# Reading an Interface: A Helical Minibinder on an ArsR-Family Regulator

## The starting pose

The target is a transcriptional regulator of the ArsR family from Leptospiraceae, a family of DNA-binding proteins that often respond to metals. The binder is a 65-residue helical minibinder. Every structure here is a model, and every verdict on whether a substitution raises, lowers or preserves binding is likewise computed, not measured.

Target sequence: MREYERMFKALSDKQRLRILALLSRRPLVVNDIKLMLRLSMPTISQHLSILRDADLVLDNKQGRWVEYSIHPQLMDGKSLPSVIYKELKDFFDGDETLNLDFDFLDTINSRTGQVGS

Starting binder sequence: QNKVVEAMRAVLEAIRNGESPEAIEAAIANFKEEVAKNRADMPREARLQVRALEILLDRLIEELQ

This is the structural model for those sequences.
Amino acid sequence: MREYERMFKALSDKQRLRILALLSRRPLVVNDIKLMLRLSMPTISQHLSILRDADLVLDNKQGRWVEYSIHPQLMDGKSLPSVIYKELKDFFDGDETLNLDFDFLDTINSRTGQVGS
Amino acid sequence: QNKVVEAMRAVLEAIRNGESPEAIEAAIANFKEEVAKNRADMPREARLQVRALEILLDRLIEELQ
């Protein structure tokens, strides 16, 4: 039940859903997430903390930048979080409301490569 | 007063408090009813949020049975 509580809380905000959808496509540095959502850094940090507490995302230091990705445990296909994530990803990929976010993501993809190199 | 938001909060509280399976299912049923009543008036972003929550709650209902 604690797992459902944390996931319900994490999914109860439209900006966190946008973050999850973007990260379902590829890892992003925090500054790119901030740019895409047009929110303050403290607000972005709070959203990411809530997603991390629900075990939906993982942070990793890439040089001097912090990069976020979908939590690797969601890839096993057997656990409750991985089953929920699979259904959410299928929904995100089919949902037209996210198309502008996904199009914008394509324009910034080179910045992650520059930082990660 | 947003009835969908109130119903969402009631579902979260029922889960958080460890209420009976019957109480949690009743809260979820009420949430789905309020969504259906208000779908035509929902902005696009709210419909995305509601759909994501419905996916999660459908799995919870299966687990409670």
């Amino acid at each position: 039940m604690r797992e459902y509580e944390r996931m319900f809380k994490a999914l109860s905000d439209k900006q966190r859903l946008r973050i999850l959808a973007l990260l379902s496509r590829r890892p992003l540095v925090v500054n790119d997430i901030k740019l895409m959502l047009r929110l303050s850094m403290p607000t972005i940090s709070q959203h990411l903390s809530i997603l991390r507490d629900a075990d939906l995302v993982l942070d990793n230091k890439q040089g001097r930048w912090v990069e976020y990705s979908i939590h690797p445990q969601l890839m096993d296909g057997k656990s409750l979080p991985s089953v929920i994530y699979k259904e959410l990803k299928d929904f995100f990929d089919g949902d037209e409301t996210l198309n502008l976010d996904f199009d914008f993501l394509d324009t910034i993809n080179s910045r992650t490569g520059q930082v990660g190199s | 007063q947003n009835k969908v938001v109130e119903a969402m909060r009631a579902v979260l509280e029922a889960i958080r408090n460890g209420e009976s399976p019957e109480a949690i299912e009743a809260a979820i049923a009420n949430f789905k009813e309020e969504v259906a009543k208000n779908r035509a008036d929902m902005p696009r972003e709210a419909r995305l949020q509601v759909r994501a929550l419905e996916i999660l709650l459908d799995r919870l209902i299966e687990e409670l049975q």

In the starting model, helices 1 and 3 of the binder lie against the target. Much of the surface they meet is greasy: Y4, M7, F8 and L11 from one stretch of the target, L17 a little further on, and I84, L88 and F91 from another. Charged target residues, including E5, K9, K14 and E87, lie among them.

Binder helix 1 sends M8, V11 and L12 toward target F8, while I15 and R16 reach target E5. Binder helix 3 supplies most of the rest. Its L56 touches target Y4, M7, F8, L11 and I84; its L48 meets L17, F91, F92 and L98; its Q49 hydrogen-bonds to the backbone of S12. Near the end of the helix, R59 forms a salt bridge with target E87, L60 touches M1 and Y4, and E63 hydrogen-bonds to Y4.

This design is the first running best. Each candidate below changes one or two residues of whatever design holds that place at the time.

## Helix 3 on the greasy patch, and helix 1 beside it

The first candidate carries two substitutions in binder helix 3, E45Y and L56S. Assess whether this variant is likely to gain or lose affinity for the target.

Prediction: Likely to lose affinity, and by a large margin. The running best is unchanged. Before the change, E45 lies along target K14 and L56 touches Y4, M7, F8, L11 and I84. Afterward the model no longer places either new side chain with confidence. Serine is small and polar, so it probably makes a poor substitute for leucine among those greasy residues, but the pair was tested together and the blame cannot be divided.

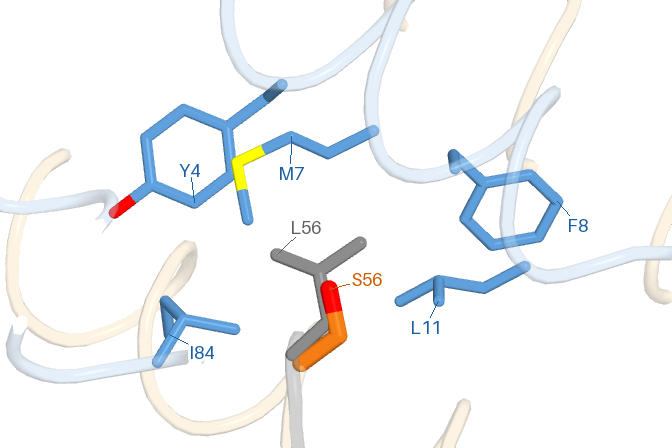
L56S, with the variant laid onto the earlier design's pose: the old side chain is gray, the new one orange, and target residues Y4, M7, F8, L11 and I84 are blue. The close-ups each come from a single predicted structure, whose polar contacts are dashed; the description keeps to bonds found in a majority of the models.

The next candidate pairs M8L in helix 1 with Q49H in helix 3. With respect to the target, is it predicted to be an improvement on the running best?

Prediction: No, a large step backward, so the running best stays. M8 originally touches target F8, while Q49 hydrogen-bonds to the backbone of S12 and sits against S12 and L17. In the variant, neither replacement settles into a reliable position. With no trustworthy pose and two changes at once, the contacts cannot say which substitution does the harm.

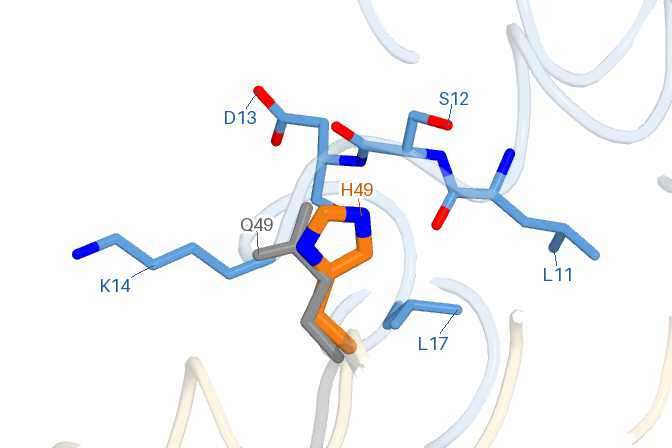
Q49H, shown with target residues L11, S12, D13, K14 and L17.

Now L56 changes alone, to another hydrophobic residue. Is L56M deleterious to binding of the target?

Prediction: Yes, strongly deleterious; the running best is kept. M56 still touches target Y4, M7, F8 and I84 but loses L11, and neighboring Q49 gains a contact with D13. Methionine is greasy too, so polarity is not the issue here. Its longer, more flexible chain may simply fill this spot less well than leucine does.

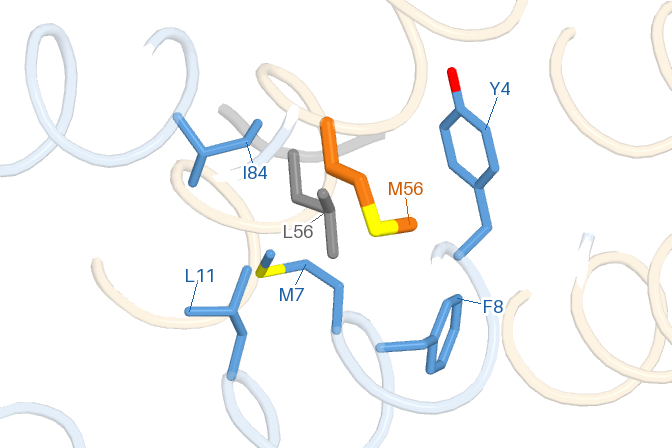
L56M, shown with target residues Y4, M7, F8, L11 and I84.

One turn further along helix 3, leucine gives way to an aromatic residue. Assess whether the L60Y variant is likely to gain or lose affinity for the target.

Prediction: Likely to lose affinity, and the running best stands. Y60 touches the same target residues as L60 did, M1 and Y4. The differences lie elsewhere: binder R16 now sits near target K9, L12 loses E5, I15 loses M1, and E45 loses K14. The R16 and K9 pairing brings two positive charges together, which may account for part of the loss.

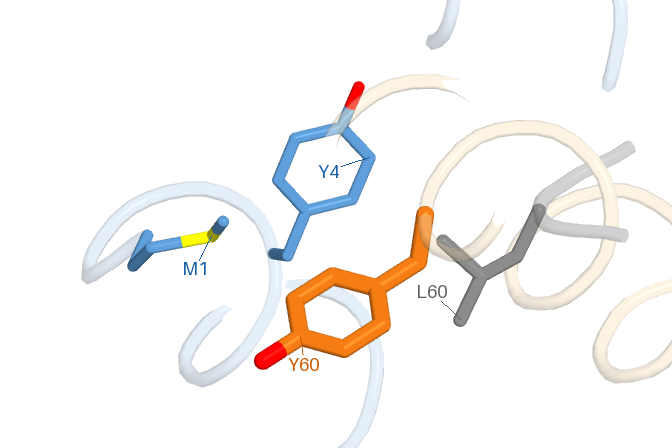
L60Y, shown with target residues M1 and Y4.

## Target E5 and F8, then Y4

Attention returns to helix 1, still on the starting design. With respect to the target, is the L12Y variant predicted to be an improvement on the running best?

Prediction: Yes, an improvement. L12Y is carried forward as the new running best. L12 touches target E5 and F8; Y12 keeps both and adds K9. Tyrosine offers an aromatic ring for F8 and a polar hydroxyl that tolerates charged neighbors, so it plausibly suits this mixed patch better than leucine. On helix 3, contacts also shift: L48 gains L88 and R51 exchanges F91 for E87.

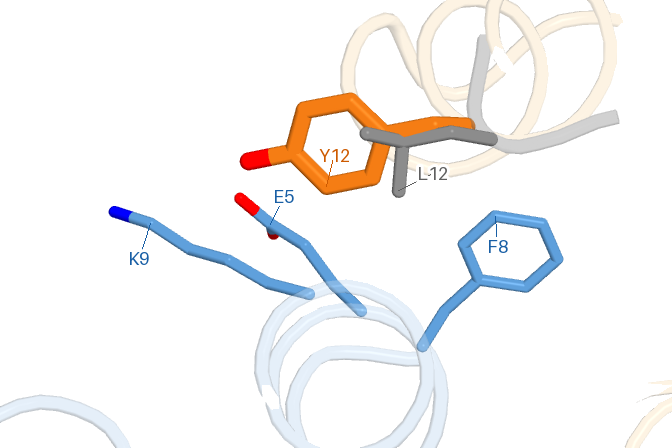
L12Y, shown with target residues E5, F8 and K9.

Near the end of helix 3, a charged residue becomes a large aromatic one. Is E63W deleterious to binding of the target?

Prediction: No, it is expected to be neutral, and the running best does not change. E63 hydrogen-bonds to target Y4 and packs against it. W63 gives up the hydrogen bond, stays against Y4 and adds M1. The lost polar contact and the added greasy one may roughly cancel.

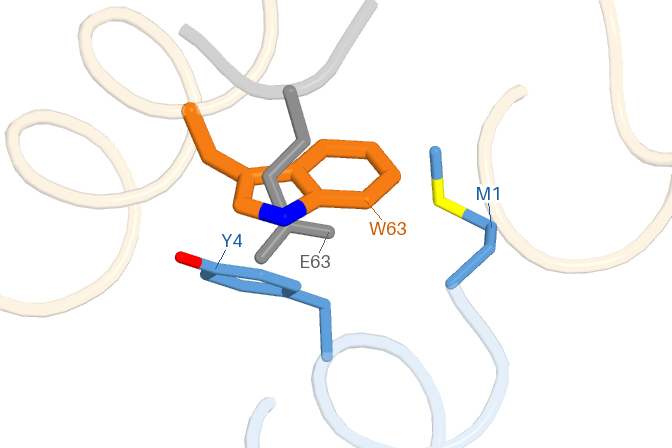
E63W, shown with target residues M1 and Y4.

## The middle of helix 3 and the start of helix 1

The next candidate makes two substitutions in helix 3, A52E and R59K. Assess whether it is likely to gain or lose affinity for the target.

Prediction: Likely to lose affinity, heavily; the running best remains. E52 still touches target L88, as A52 did. K59 keeps L80 but loses Y4, and R51 nearby loses E87. A glutamate places a negative charge beside greasy L88, which is a plausible cost, though R59K came along with it and may share the responsibility.

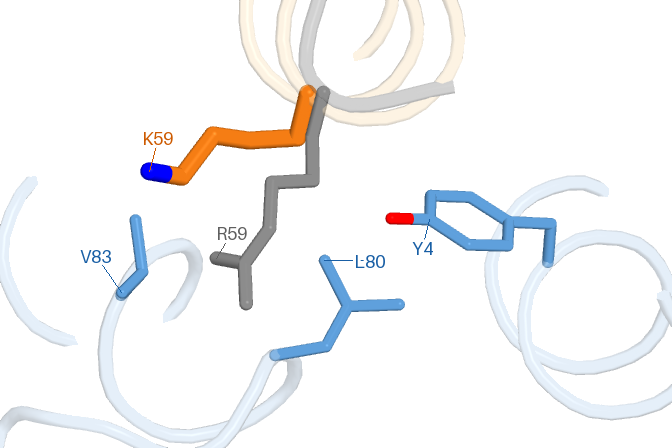
R59K, shown with target residues Y4, L80 and V83.

In helix 1, methionine is exchanged for phenylalanine. With respect to the target, is the M8F variant predicted to be an improvement on the running best?

Prediction: No, a large step backward, and the running best holds. This result is awkward to explain. The binder's new F8 still touches the target's own F8 and even adds S12, while Y12 loses K9 and R51 trades E87 for F91. Nothing in these contacts accounts for so large a drop.

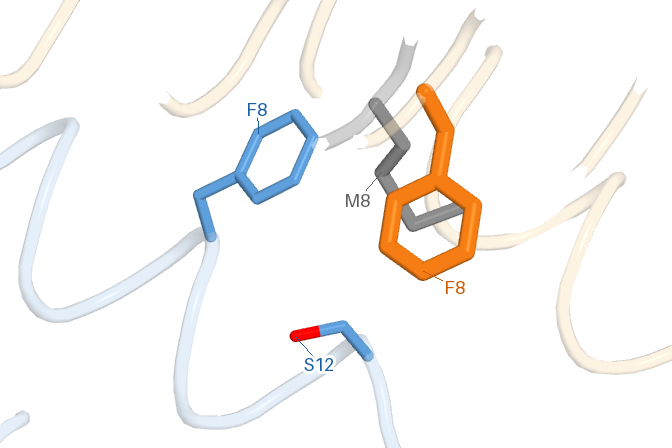
M8F, shown with target residues F8 and S12.

## Binder helix 3 beside target M1 and Y4

Position 63 comes up again, this time with a flexible greasy side chain. Is E63M deleterious to binding of the target?

Prediction: No, it is modelled as neutral; the running best is retained. Like tryptophan before it, M63 loses the hydrogen bond to target Y4, keeps its packing there and reaches M1. Hydrophobic contact again appears to make up for the missing polar one.

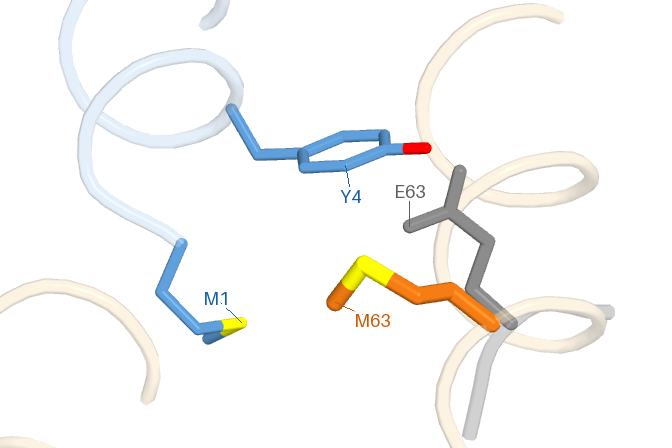
E63M, shown with target residues M1 and Y4.

Position 60 also returns, now with a negative charge. Assess whether the L60E variant is likely to gain or lose affinity for the target.

Prediction: Likely to lose affinity, by a wide margin, so the running best is unchanged. L60 rests on target M1 and Y4, while the model gives E60 no dependable placement. A charged side chain is probably a poor match for the greasy contact that leucine makes here.

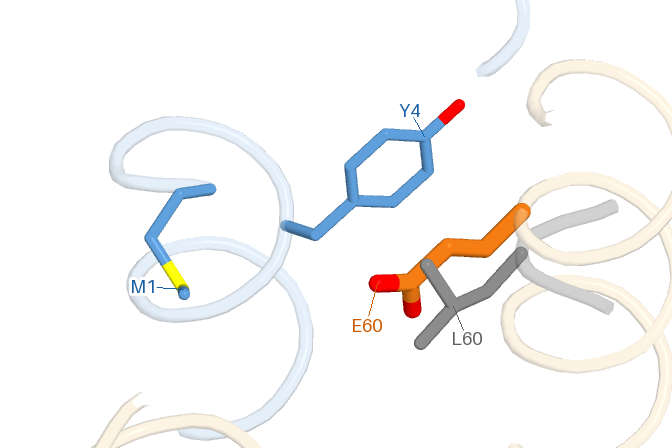
L60E, shown with target residues M1 and Y4.

## The face toward target L88 and F91

A small residue in helix 3 is replaced by a long, positively charged one. With respect to the target, is the A52R variant predicted to be an improvement on the running best?

Prediction: No, a large step backward; the running best stays in place. A52 touches target L88, but the pose of R52 cannot be relied on. Arginine is much larger than alanine and charged, so it likely has trouble fitting where a small side chain sits close to the target.

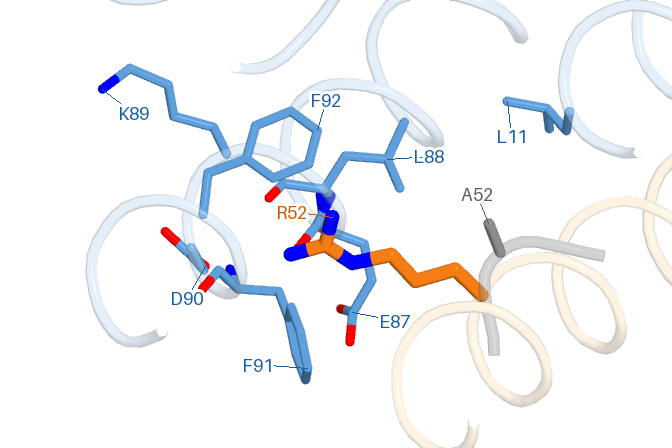
A52R, with the variant laid onto the earlier design's pose, shown with target residues L11, E87, L88, K89, D90, F91 and F92.

One turn earlier, a leucine becomes a polar residue. Is L48N deleterious to binding of the target?

Prediction: No, it is predicted to be neutral, and the running best is kept. That may surprise, because L48 touches target L17, L88, F91 and F92, while N48 keeps only F91. R51 moves from E87 to F91. Losing so much greasy contact would normally be expected to cost affinity, and the contacts do not show what offsets it.

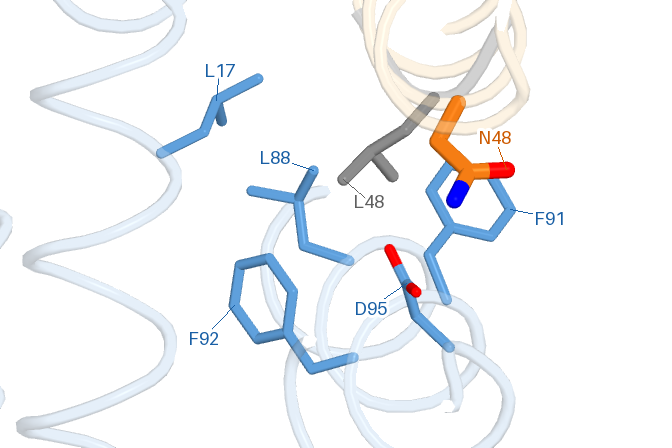
L48N, shown with target residues L17, L88, F91, F92 and D95.

## Target F8 and L11, then E87

Next, a leucine in helix 3 is replaced by an acidic residue. Assess whether the L53D variant is likely to gain or lose affinity for the target.

Prediction: Likely neither; affinity probably holds, and so does the running best. L53 touches target F8 and L11, whereas D53 has no lasting contact with the target. Around it, I15 gains F8 and Q49 gains a hydrogen bond to the backbone of D13, while V11 loses F8 and R16 loses E5. These rearrangements may balance out, but the contacts do not settle the matter.

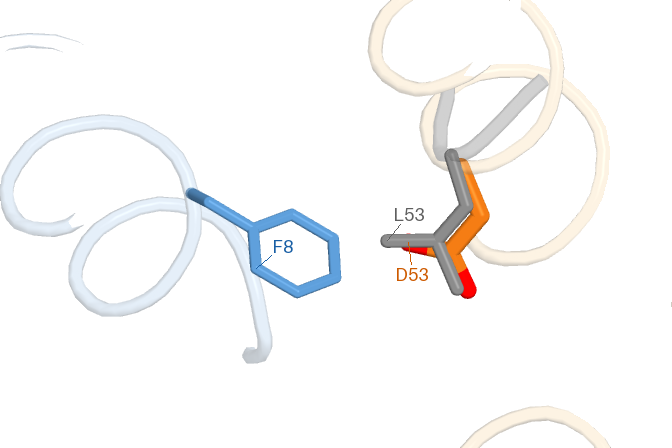
L53D, with the old binder laid onto the new pose, shown with target residue F8.

Position 59 is now changed by itself. With respect to the target, is the R59H variant predicted to be an improvement on the running best?

Prediction: Yes, an improvement, and R59H joins L12Y in the new running best. In the design it replaces, R59 packs against target Y4 and L80. H59 instead touches I84 and hydrogen-bonds to E87, and its backbone hydrogen-bonds to Y4. Histidine is polar but more compact than arginine, which may let it meet acidic E87 while staying close to I84.

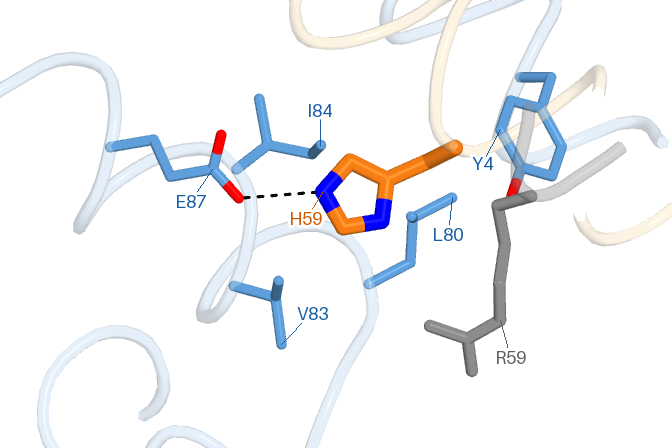
R59H, shown with target residues Y4, L80, V83, I84 and E87.

## Target E5 and the S12 to L17 stretch

In helix 1, one positively charged residue replaces another. Is R16K deleterious to binding of the target?

Prediction: No, it is expected to be neutral, so the running best does not move. R16 and K16 both lie against target E5. Either side chain offers a positive charge to that acidic residue, which fits the lack of any clear change.

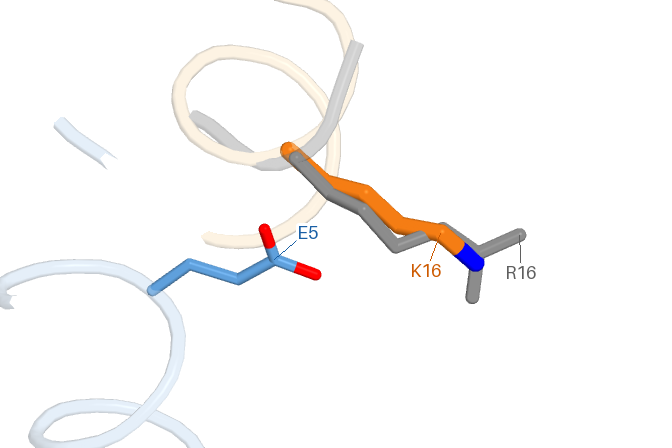
R16K, shown with target residue E5.

The same R16K now appears together with Q49V in helix 3. Assess whether the double variant is likely to gain or lose affinity for the target.

Prediction: Likely to gain affinity. Both substitutions are carried forward in the new running best. K16 again lies against target E5. Q49 hydrogen-bonds to the backbone of S12 and touches S12 and L17; V49 gives up that bond but packs against S12, D13, K14 and L17. Since R16K alone looks neutral on the same background, the gain probably depends on Q49V, though Q49V was not tried by itself. A compact greasy side chain may suit the neighborhood of L17.

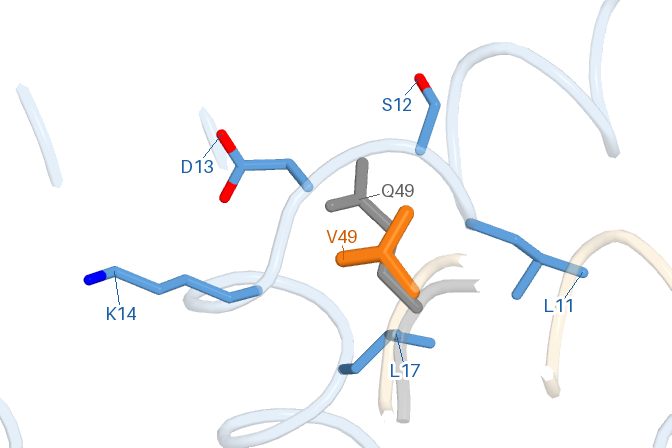
Q49V, shown with target residues L11, S12, D13, K14 and L17.

## Y4 again, and the outer face of helix 3

Position 63 now keeps its charge but becomes one carbon shorter. With respect to the target, is the E63D variant predicted to be an improvement on the running best?

Prediction: No, roughly equal, and the running best is unchanged. D63 keeps both the hydrogen bond to target Y4 and the packing against it, while the backbone of L60 gains a hydrogen bond to Y4. With charge and contacts preserved, a similar result is unsurprising.

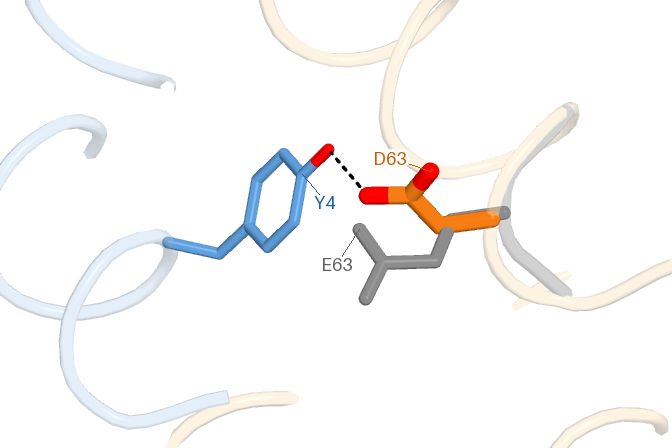
E63D, shown with target residue Y4.

Elsewhere in helix 3, a valine is trimmed to alanine. Is V50A deleterious to binding of the target?

Prediction: No, it is computed to be neutral, and the running best stays as it is. Neither V50 nor A50 has a lasting contact with the target; the only shift is that binder M8 regains target F8. A small change away from the interface would be expected to matter little.

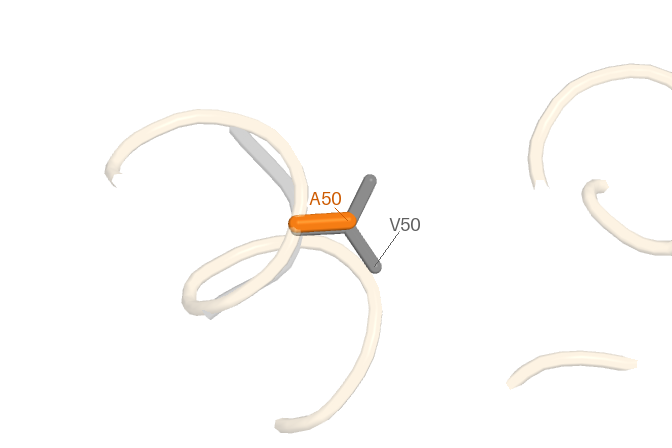
V50A, where no target residue is close enough to be drawn.

## The assembled design

The overall best is therefore the starting design with L12Y, R16K, Q49V and R59H. It is predicted to be far better than the start, and its modelled interface is confident.

Final binder sequence: QNKVVEAMRAVYEAIKNGESPEAIEAAIANFKEEVAKNRADMPREARLVVRALEILLDHLIEELQ

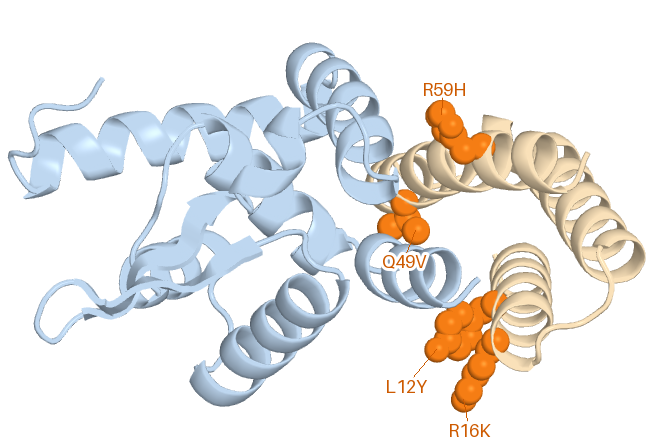
The whole final complex, with the target in pale blue, the binder in pale orange, and the side chains that differ from the start as orange spheres.

## What this target wants from a binder

The predictions favor a greasy ridge on helix 3 set against target Y4, M7, F8, L11 and I84. Leucine at position 56 is the firmest part of it: methionine alone is predicted to cost a great deal, and serine fares badly in a pair. Leucine is also favored at position 60, beside M1 and Y4, where both tyrosine and glutamate do worse. Not every leucine matters as much, since L48N and L53D both appear neutral.

Position 52 favors a small side chain. Arginine there is strongly unfavorable, and glutamate fares badly too, although only alongside R59K. At position 8, methionine is the safest choice: phenylalanine does much worse, and leucine does poorly in company with Q49H.

Near target E5 and F8, the predictions favor tyrosine at position 12, joining an aromatic ring to a polar group, and a positive charge at position 16, where arginine and lysine look interchangeable. Histidine is favored at position 59, near E87 and I84. Valine is probably favored at position 49, near S12 and L17, with the caution that it was tested only together with R16K.

Position 63 is tolerant, accepting acidic, aromatic and flexible greasy side chains alike, and position 50 accepts a trim to alanine. What the predictions advise against is disturbing L56 or L60, or placing bulk or charge at position 52.